User: The target is a cupin type-2 domain-containing protein from candidate phyla bacteria.

Target sequence: MINRVFEFTHPALPGVSVFALGTETEIGKRQEVLVCIPPNGTIPLHKHSVDAEMYIVHGTATLLSDDSELDGAVVATGTRVFFQKSMNHGFKAGDKGMKFISRNNGIVNADSQKWDIEFAAV

Starting nanobody, numbered sequentially: QVQLVESGGGLVQPGGSLRLSCVASGFSLSSYPINWFRQAPGKEREFVAGVLRKTGTAYYADSVKGRFTVSRDDAKNTVYLQMNSLKPEDTGVYYCKRFTSKTGEDLWGQGTQVTVSS

Predicted complex (target, then binder):
Amino acid sequence: MINRVFEFTHPALPGVSVFALGTETEIGKRQEVLVCIPPNGTIPLHKHSVDAEMYIVHGTATLLSDDSELDGAVVATGTRVFFQKSMNHGFKAGDKGMKFISRNNGIVNADSQKWDIEFAAV
Amino acid sequence: QVQLVESGGGLVQPGGSLRLSCVASGFSLSSYPINWFRQAPGKEREFVAGVLRKTGTAYYADSVKGRFTVSRDDAKNTVYLQMNSLKPEDTGVYYCKRFTSKTGEDLWGQGTQVTVSS
Repeated sequence: MINRVFEFTHPALPGVSVFALGTETEIGKRQEVLVCIPPNGTIPLHKHSVDAEMYIVHGTATLLSDDSELDGAVVATGTRVFFQKSMNHGFKAGDKGMKFISRNNGIVNADSQKWDIEFAAV
Repeated sequence: QVQLVESGGGLVQPGGSLRLSCVASGFSLSSYPINWFRQAPGKEREFVAGVLRKTGTAYYADSVKGRFTVSRDDAKNTVYLQMNSLKPEDTGVYYCKRFTSKTGEDLWGQGTQVTVSS
């Protein structure tokens, strides 16, 4: 069986695609998504109400983070990054873009119009 | 003024080795992750290697993995890039970079030229 997965987009994240993996959306469940950031794209500093475990599968990005150990670090394929709930994080993708799998300890993207995302004030 | 200064570049034959240095002034390297980038003529800057400040965890681009080693000496406020088994495709200007979301600015060094040619 070959199925097209759900794709979520967000107006504040131009060019970024989020693909549901193995689940659609279910409150109280873990969520797995593939996030694709275009070449030189940015996911600004933001937070979720759930923990997220991220695995980089393509390209590179510079991390944005409240954690001084992580802020400014470059991540590449094979890197695991964990963000506790309510920690601000973001990405500045390199010239080949960046893709990661996120294992969220809750639903972040219920549909394209309902996201558990709070962008940091400038 | 804060700055990063790279040195140690030069002309080397294929299979040779070079050790690059990145010295920080005006701030402590122990407070930041530091990353190496390179730029070949007519190409975009690309990530080469990086090192986290506390754990010393190193990351490498696939093209240099197993050949390059990044390290840091906090007492000298310096990050090193040991480049072994150099290839012509390693030719370019090598930069170290610091970024922090608090300022939102990339701090780049001026670069050091590495040329790998027979």

All structures and binding effects here come from computation, not measurement.

For the first round, is the nanobody with Y59W and F99L predicted to be better, worse or tied?

Reply: Worse. Originally, framework-adjacent Y59 touches target T79, while F99 in CDR3 lies against target T62, L64, G72 and K92. The variant has no reliable pose. Leucine may cover that patch poorly, but the two mutations are not separated.

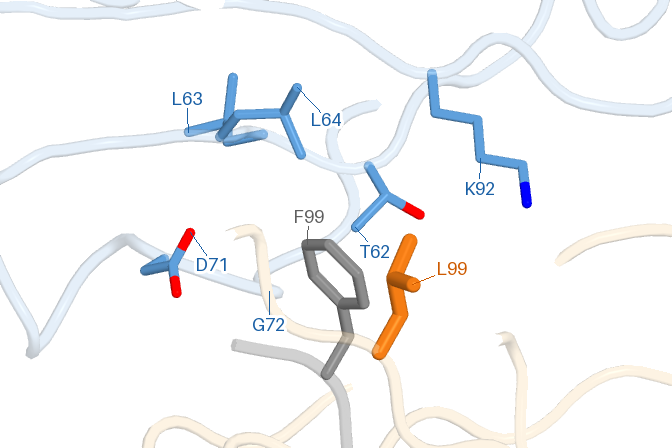
F99L near target T62, L64, G72 and K92, with the old side chain gray, the new one orange and target residues blue. The close-ups each come from a single predicted structure, whose polar contacts are dashed; a bond that most other predictions lack is treated as absent in the text.

User: Is the target expected to be bound less tightly after R53W and S101H?

Reply: Yes, less tightly. R53 in CDR2 hydrogen-bonds to target S68 and forms a salt bridge with E69, while S101 in CDR3 hydrogen-bonds to target D71. Both become bulky rings, and no convincing pose emerges.

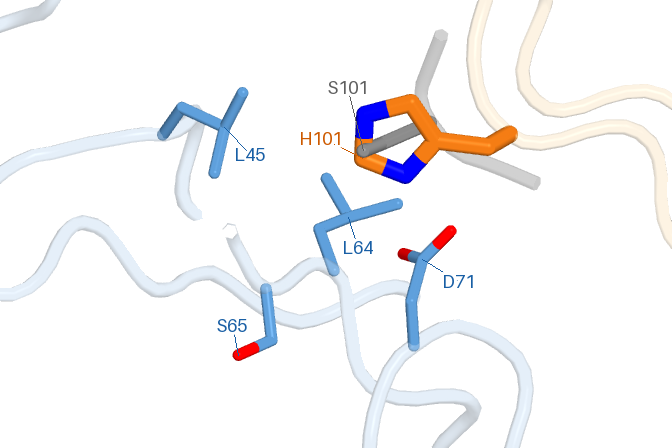
S101H beside target L64 and D71.

User: Do P33V and Y59W together give a predicted gain in affinity?

Reply: Yes, and this becomes the working design. V33 in CDR1 keeps proline's contacts with target G72 and A73. W59 leaves target T79 to rest on A73 and hydrogen-bond to the V74 backbone. Either mutation could be responsible.

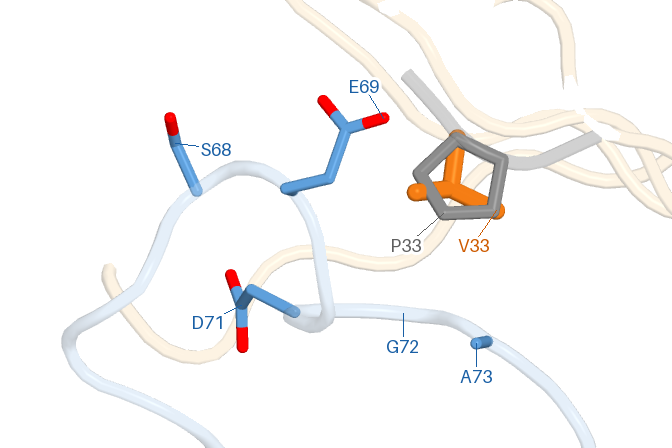
P33V beside target G72 and A73.

User: Does S101V make the modelled grip tighter?

Reply: Seemingly not; it stays similar, so serine remains. Valine loses the side-chain hydrogen bond to target D71 but keeps the backbone one and nestles against D71 and L64. Packing may offset the lost bond.

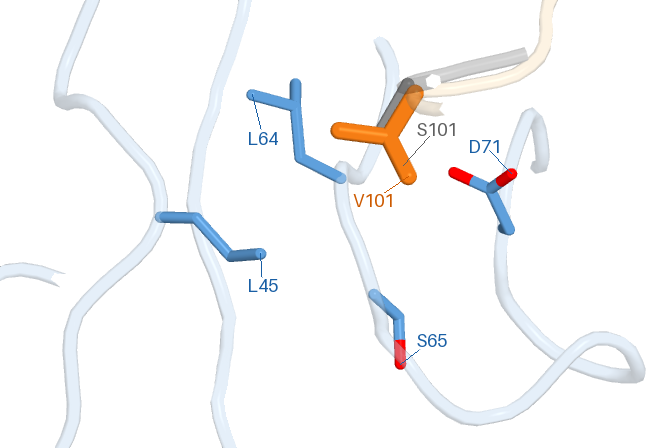
S101V beside target L64 and D71.

User: Compared with the working design, does R53G improve predicted binding?

Reply: Yes, and it is carried forward. Arginine's contacts with target S68 give way to a backbone-to-backbone hydrogen bond with target E69. Binder T55 also settles against E69, though binder K97 loses its bond to target T62. Removing the long side chain may let CDR2 sit closer.

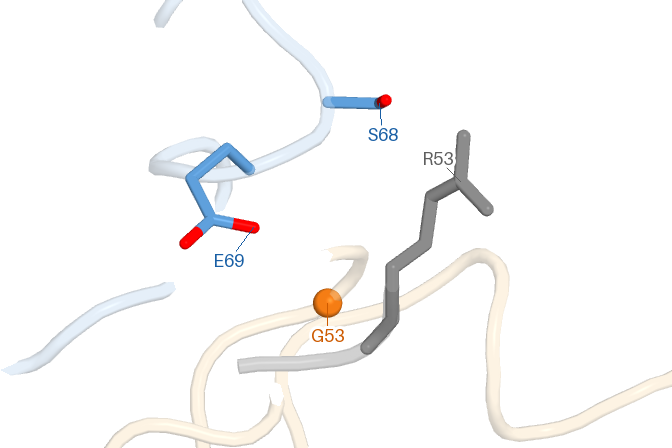
R53G near target S68 and E69.

User: Does K97T compromise predicted recognition?

Reply: Yes. K97 in CDR3 only grazes target T62, and threonine makes no lasting contact. Binder F99 shifts from target L64 toward V74, and binder E44 and T55 lose packing, suggesting that lysine helps position the interface.

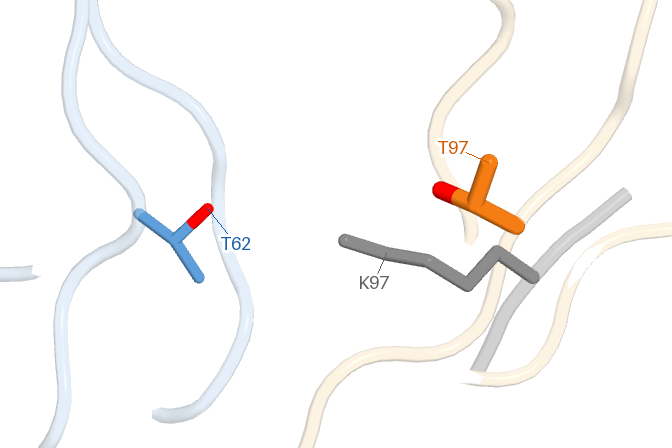
K97T near target T62.

User: How does L52W rate in the predictions: better, worse or tied?

Reply: Much worse. L52 in CDR2 leans on target E69, whereas tryptophan meets target A73 instead. The large ring probably cannot fit where leucine sits.

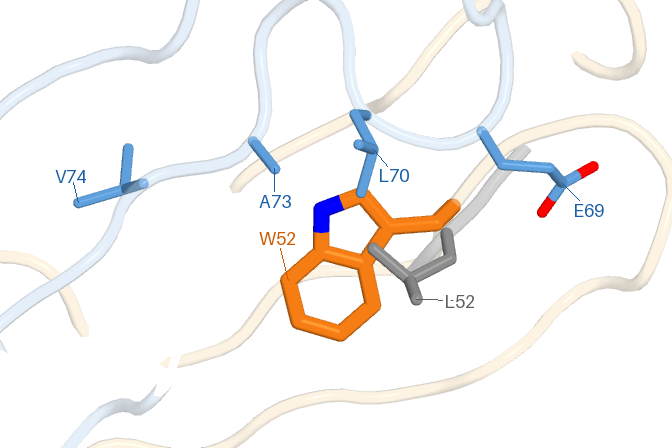
L52W near target E69 and A73.

User: Should we expect looser binding after S101I?

Reply: Yes, far looser. Like valine, isoleucine touches target L64 and D71 and keeps only the backbone bond to D71, but it also reaches target L45. The contacts do not explain so large a drop, though crowding is plausible.

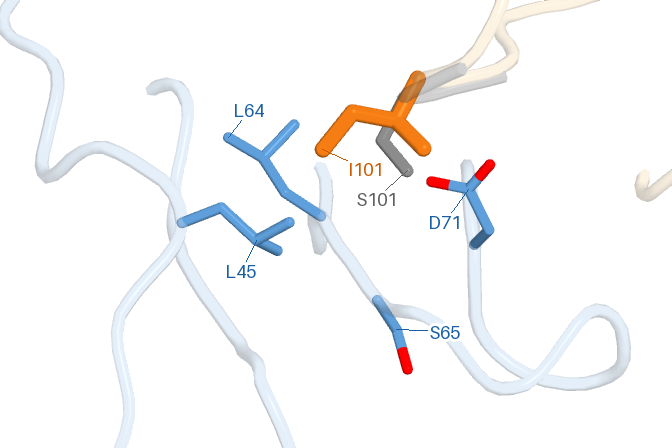
S101I among target L45, L64 and D71.

User: Do N35G and G104A raise predicted affinity?

Reply: No, they reduce it sharply, leaving no dependable pose. N35 in CDR1 hydrogen-bonds to the target G72 backbone, which a residue without a side chain cannot reproduce. G104 in CDR3 merely brushes target K92, but alanine could also alter the loop's shape.

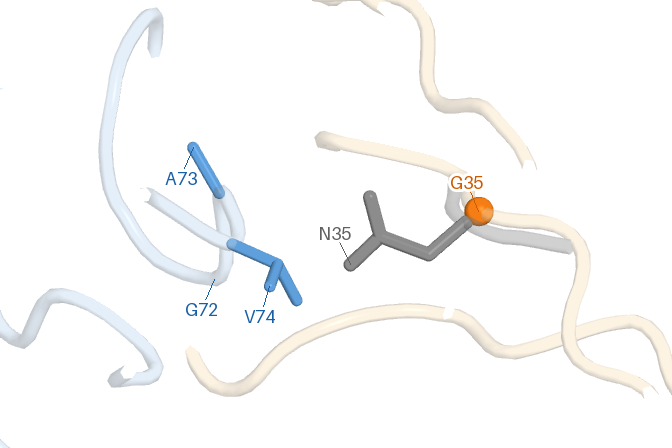
N35G near target G72, A73 and V74, overlaid on the working design's pose.

User: With N35F, L52R and T100N, does the modelled nanobody hold on more tightly?

Reply: Seemingly not; its grip loosens greatly and its placement is uncertain. These mutations disturb N35's bond to target G72, L52's packing on target E69 and the bond from T100 in CDR3 to target D71. Phenylalanine cannot replace the amide's hydrogen bond, but no single cause is isolated.

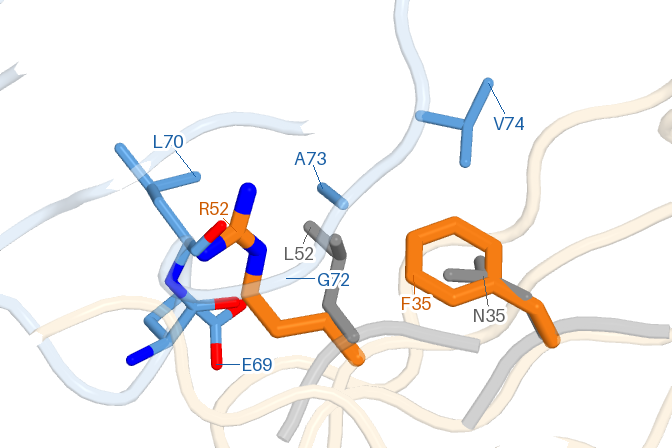
L52R and N35F near target E69 and G72, overlaid on the working design's pose.

User: Do V33M, T55D and F99L improve predicted binding over the working design?

Reply: No, it declines steeply, with no trustworthy pose. V33 lies along target L70 to A73, T55 hydrogen-bonds to target E69, and F99 covers target T62, L64 and G72. Aspartate might repel E69, while the other mutations might spoil the fit.

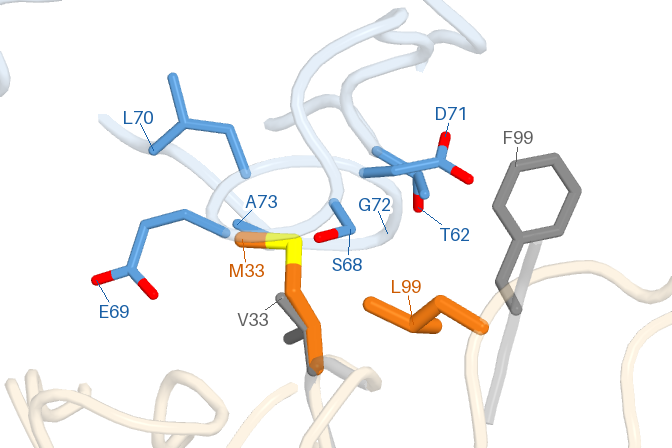
F99L and V33M near target T62, G72 and A73, overlaid on the working design's pose.

User: Is modelled recognition compromised by G53P, W59Y and K97R?

Reply: No, it improves, and all three enter the working design. P53 trades glycine's backbone bond for packing on target E69 and may stiffen CDR2. Y59 touches target A73 and keeps a hydrogen bond to the V74 backbone. R97 hydrogen-bonds to target T62, which lysine scarcely reached. The gain belongs to the set.

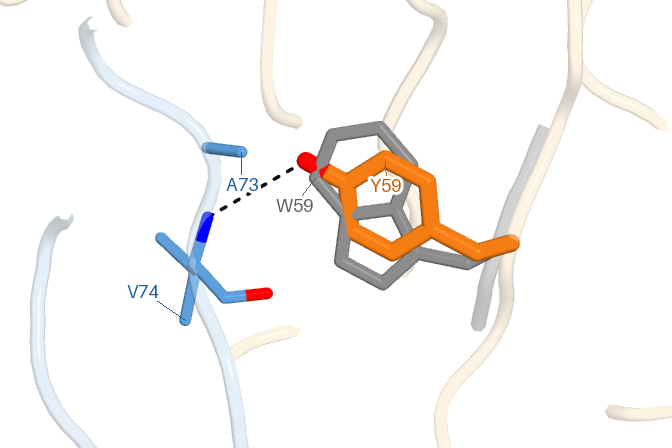
W59Y beside target A73 and V74.

User: Is L52E predicted to be better, worse or tied?

Reply: Worse. Glutamate touches target E69 as leucine does, but brings two negative charges together, which probably repel. Binder T55 also loses its packing on E69, and binder T100 its bond to target D71.

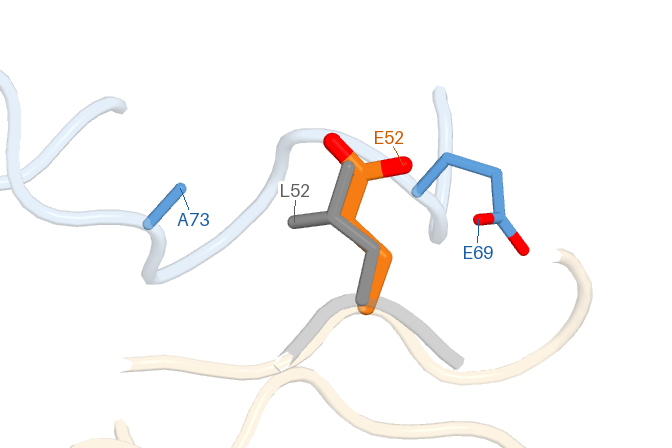
L52E beside target E69.

User: Is binding expected to weaken after P53D and R97Q?

Reply: Yes, greatly, and no pose is convincing. P53 rests on target E69, an unpromising neighbor for aspartate, while the shorter glutamine may miss arginine's bond to target T62. Either could contribute.

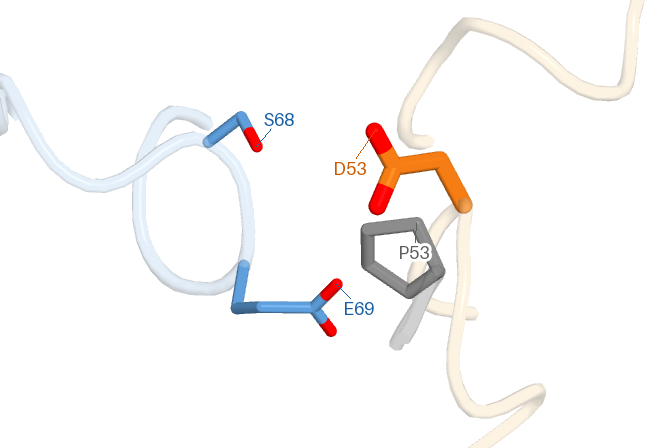
P53D near target S68 and E69.

User: Do L52I and P53D bring a computed affinity gain?

Reply: No, a large loss. Both residues still touch target E69, but D53 places a like charge beside it. Binder K54 and T55 lose their backbone bonds to E69, and binder N35 slips off target V74. Repulsion would fit both P53D variants, though neither tests it alone.

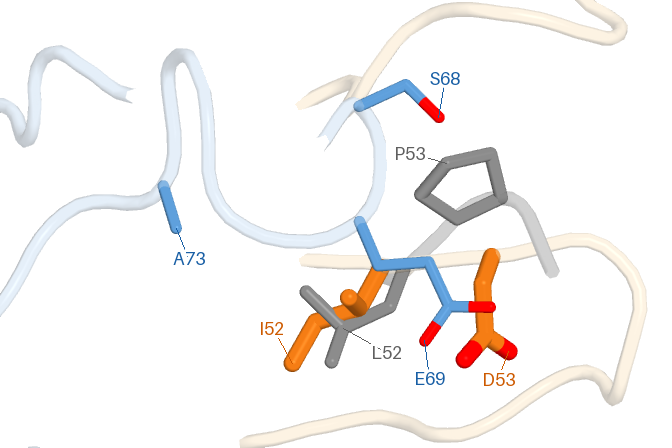
P53D and L52I beside target E69.

User: Do N35G and R97N tighten the predicted hold?

Reply: Seemingly not; it becomes much looser, without a credible pose. Glycine removes N35's bond to target G72 and its packing on V74, and asparagine may be too short to reach target T62 as R97 does.

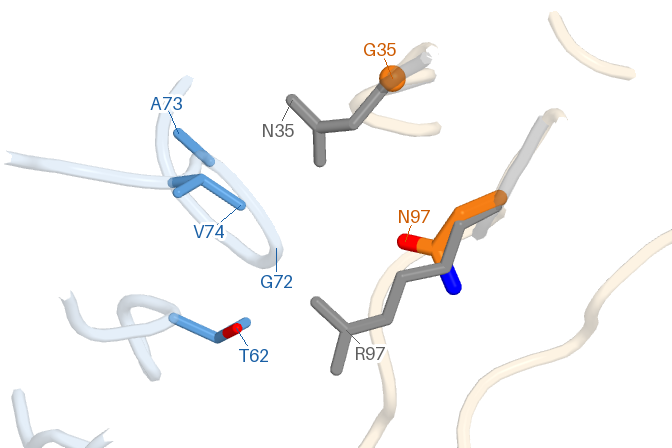
N35G and R97N near target T62, G72 and V74, overlaid on the working design's pose.

User: Against the working design, do T55I, R97Y and D106E improve modelled binding?

Reply: No, it falls markedly. Y97 keeps a bond to target T62 and adds packing on V74, while E106 in CDR3 touches target K92, where aspartate had no stable contact. However, I55 loses all of threonine's contacts with target E69, and binder K54 loses its backbone bond there. Those losses plausibly outweigh the additions.

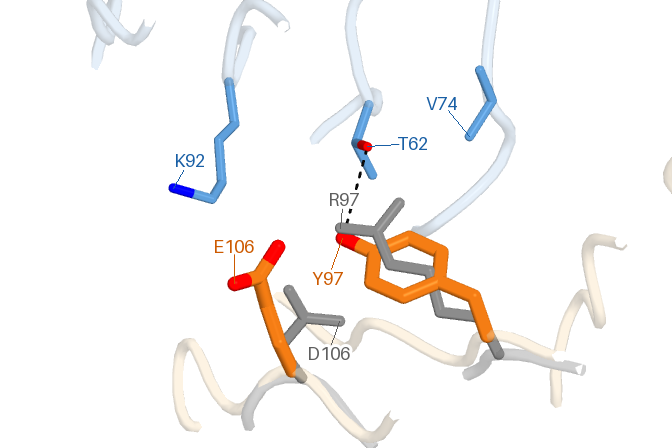
R97Y and D106E near target T62, V74 and K92.

User: Which design is best overall?

Reply: The one from round twelve, which differs from the start by P33V, R53P and K97R. It is predicted to bind far better, with moderate confidence in its interface.

Final sequence: QVQLVESGGGLVQPGGSLRLSCVASGFSLSSYVINWFRQAPGKEREFVAGVLPKTGTAYYADSVKGRFTVSRDDAKNTVYLQMNSLKPEDTGVYYCRRFTSKTGEDLWGQGTQVTVSS

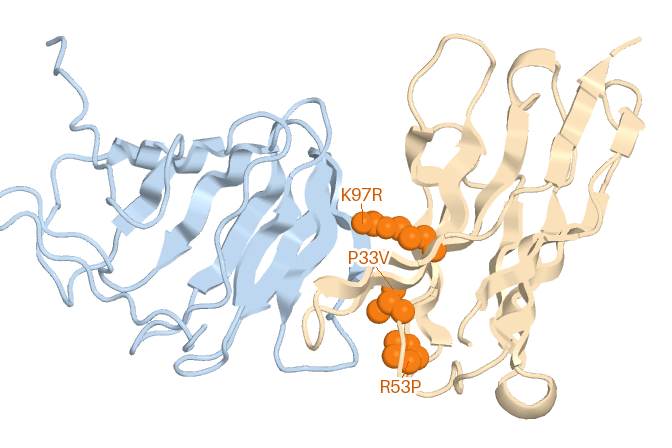
The final complex, with the target pale blue, the binder pale orange and side chains that differ from the start as orange spheres.

User: What does this target want from a binder?

Reply: The predictions favor a close fit around its acidic loop residues E69 and D71. E69 is held by binder L52 and a compact, uncharged residue at 53, together with hydrogen bonds from the K54 backbone and from T55. D71 takes hydrogen bonds from binder T100 and S101, with valine tolerated at 101.

Along target G72 to V74, the favored design has valine at 33, hydrogen-bonding asparagine at 35, framework F37 and F47, and tyrosine at 59, where tryptophan also bonds to the target backbone. Target T62 is met by a long hydrogen-bond donor, R97, and by aromatic F99, which also covers target L64. Several of these preferences rest only on combined mutations.

The predictions argue against negative charge beside target E69, tryptophan at binder 52, isoleucine at 101 and shortening residue 97. Every variant replacing binder N35, T55 or F99 also fares worse, though always alongside other changes.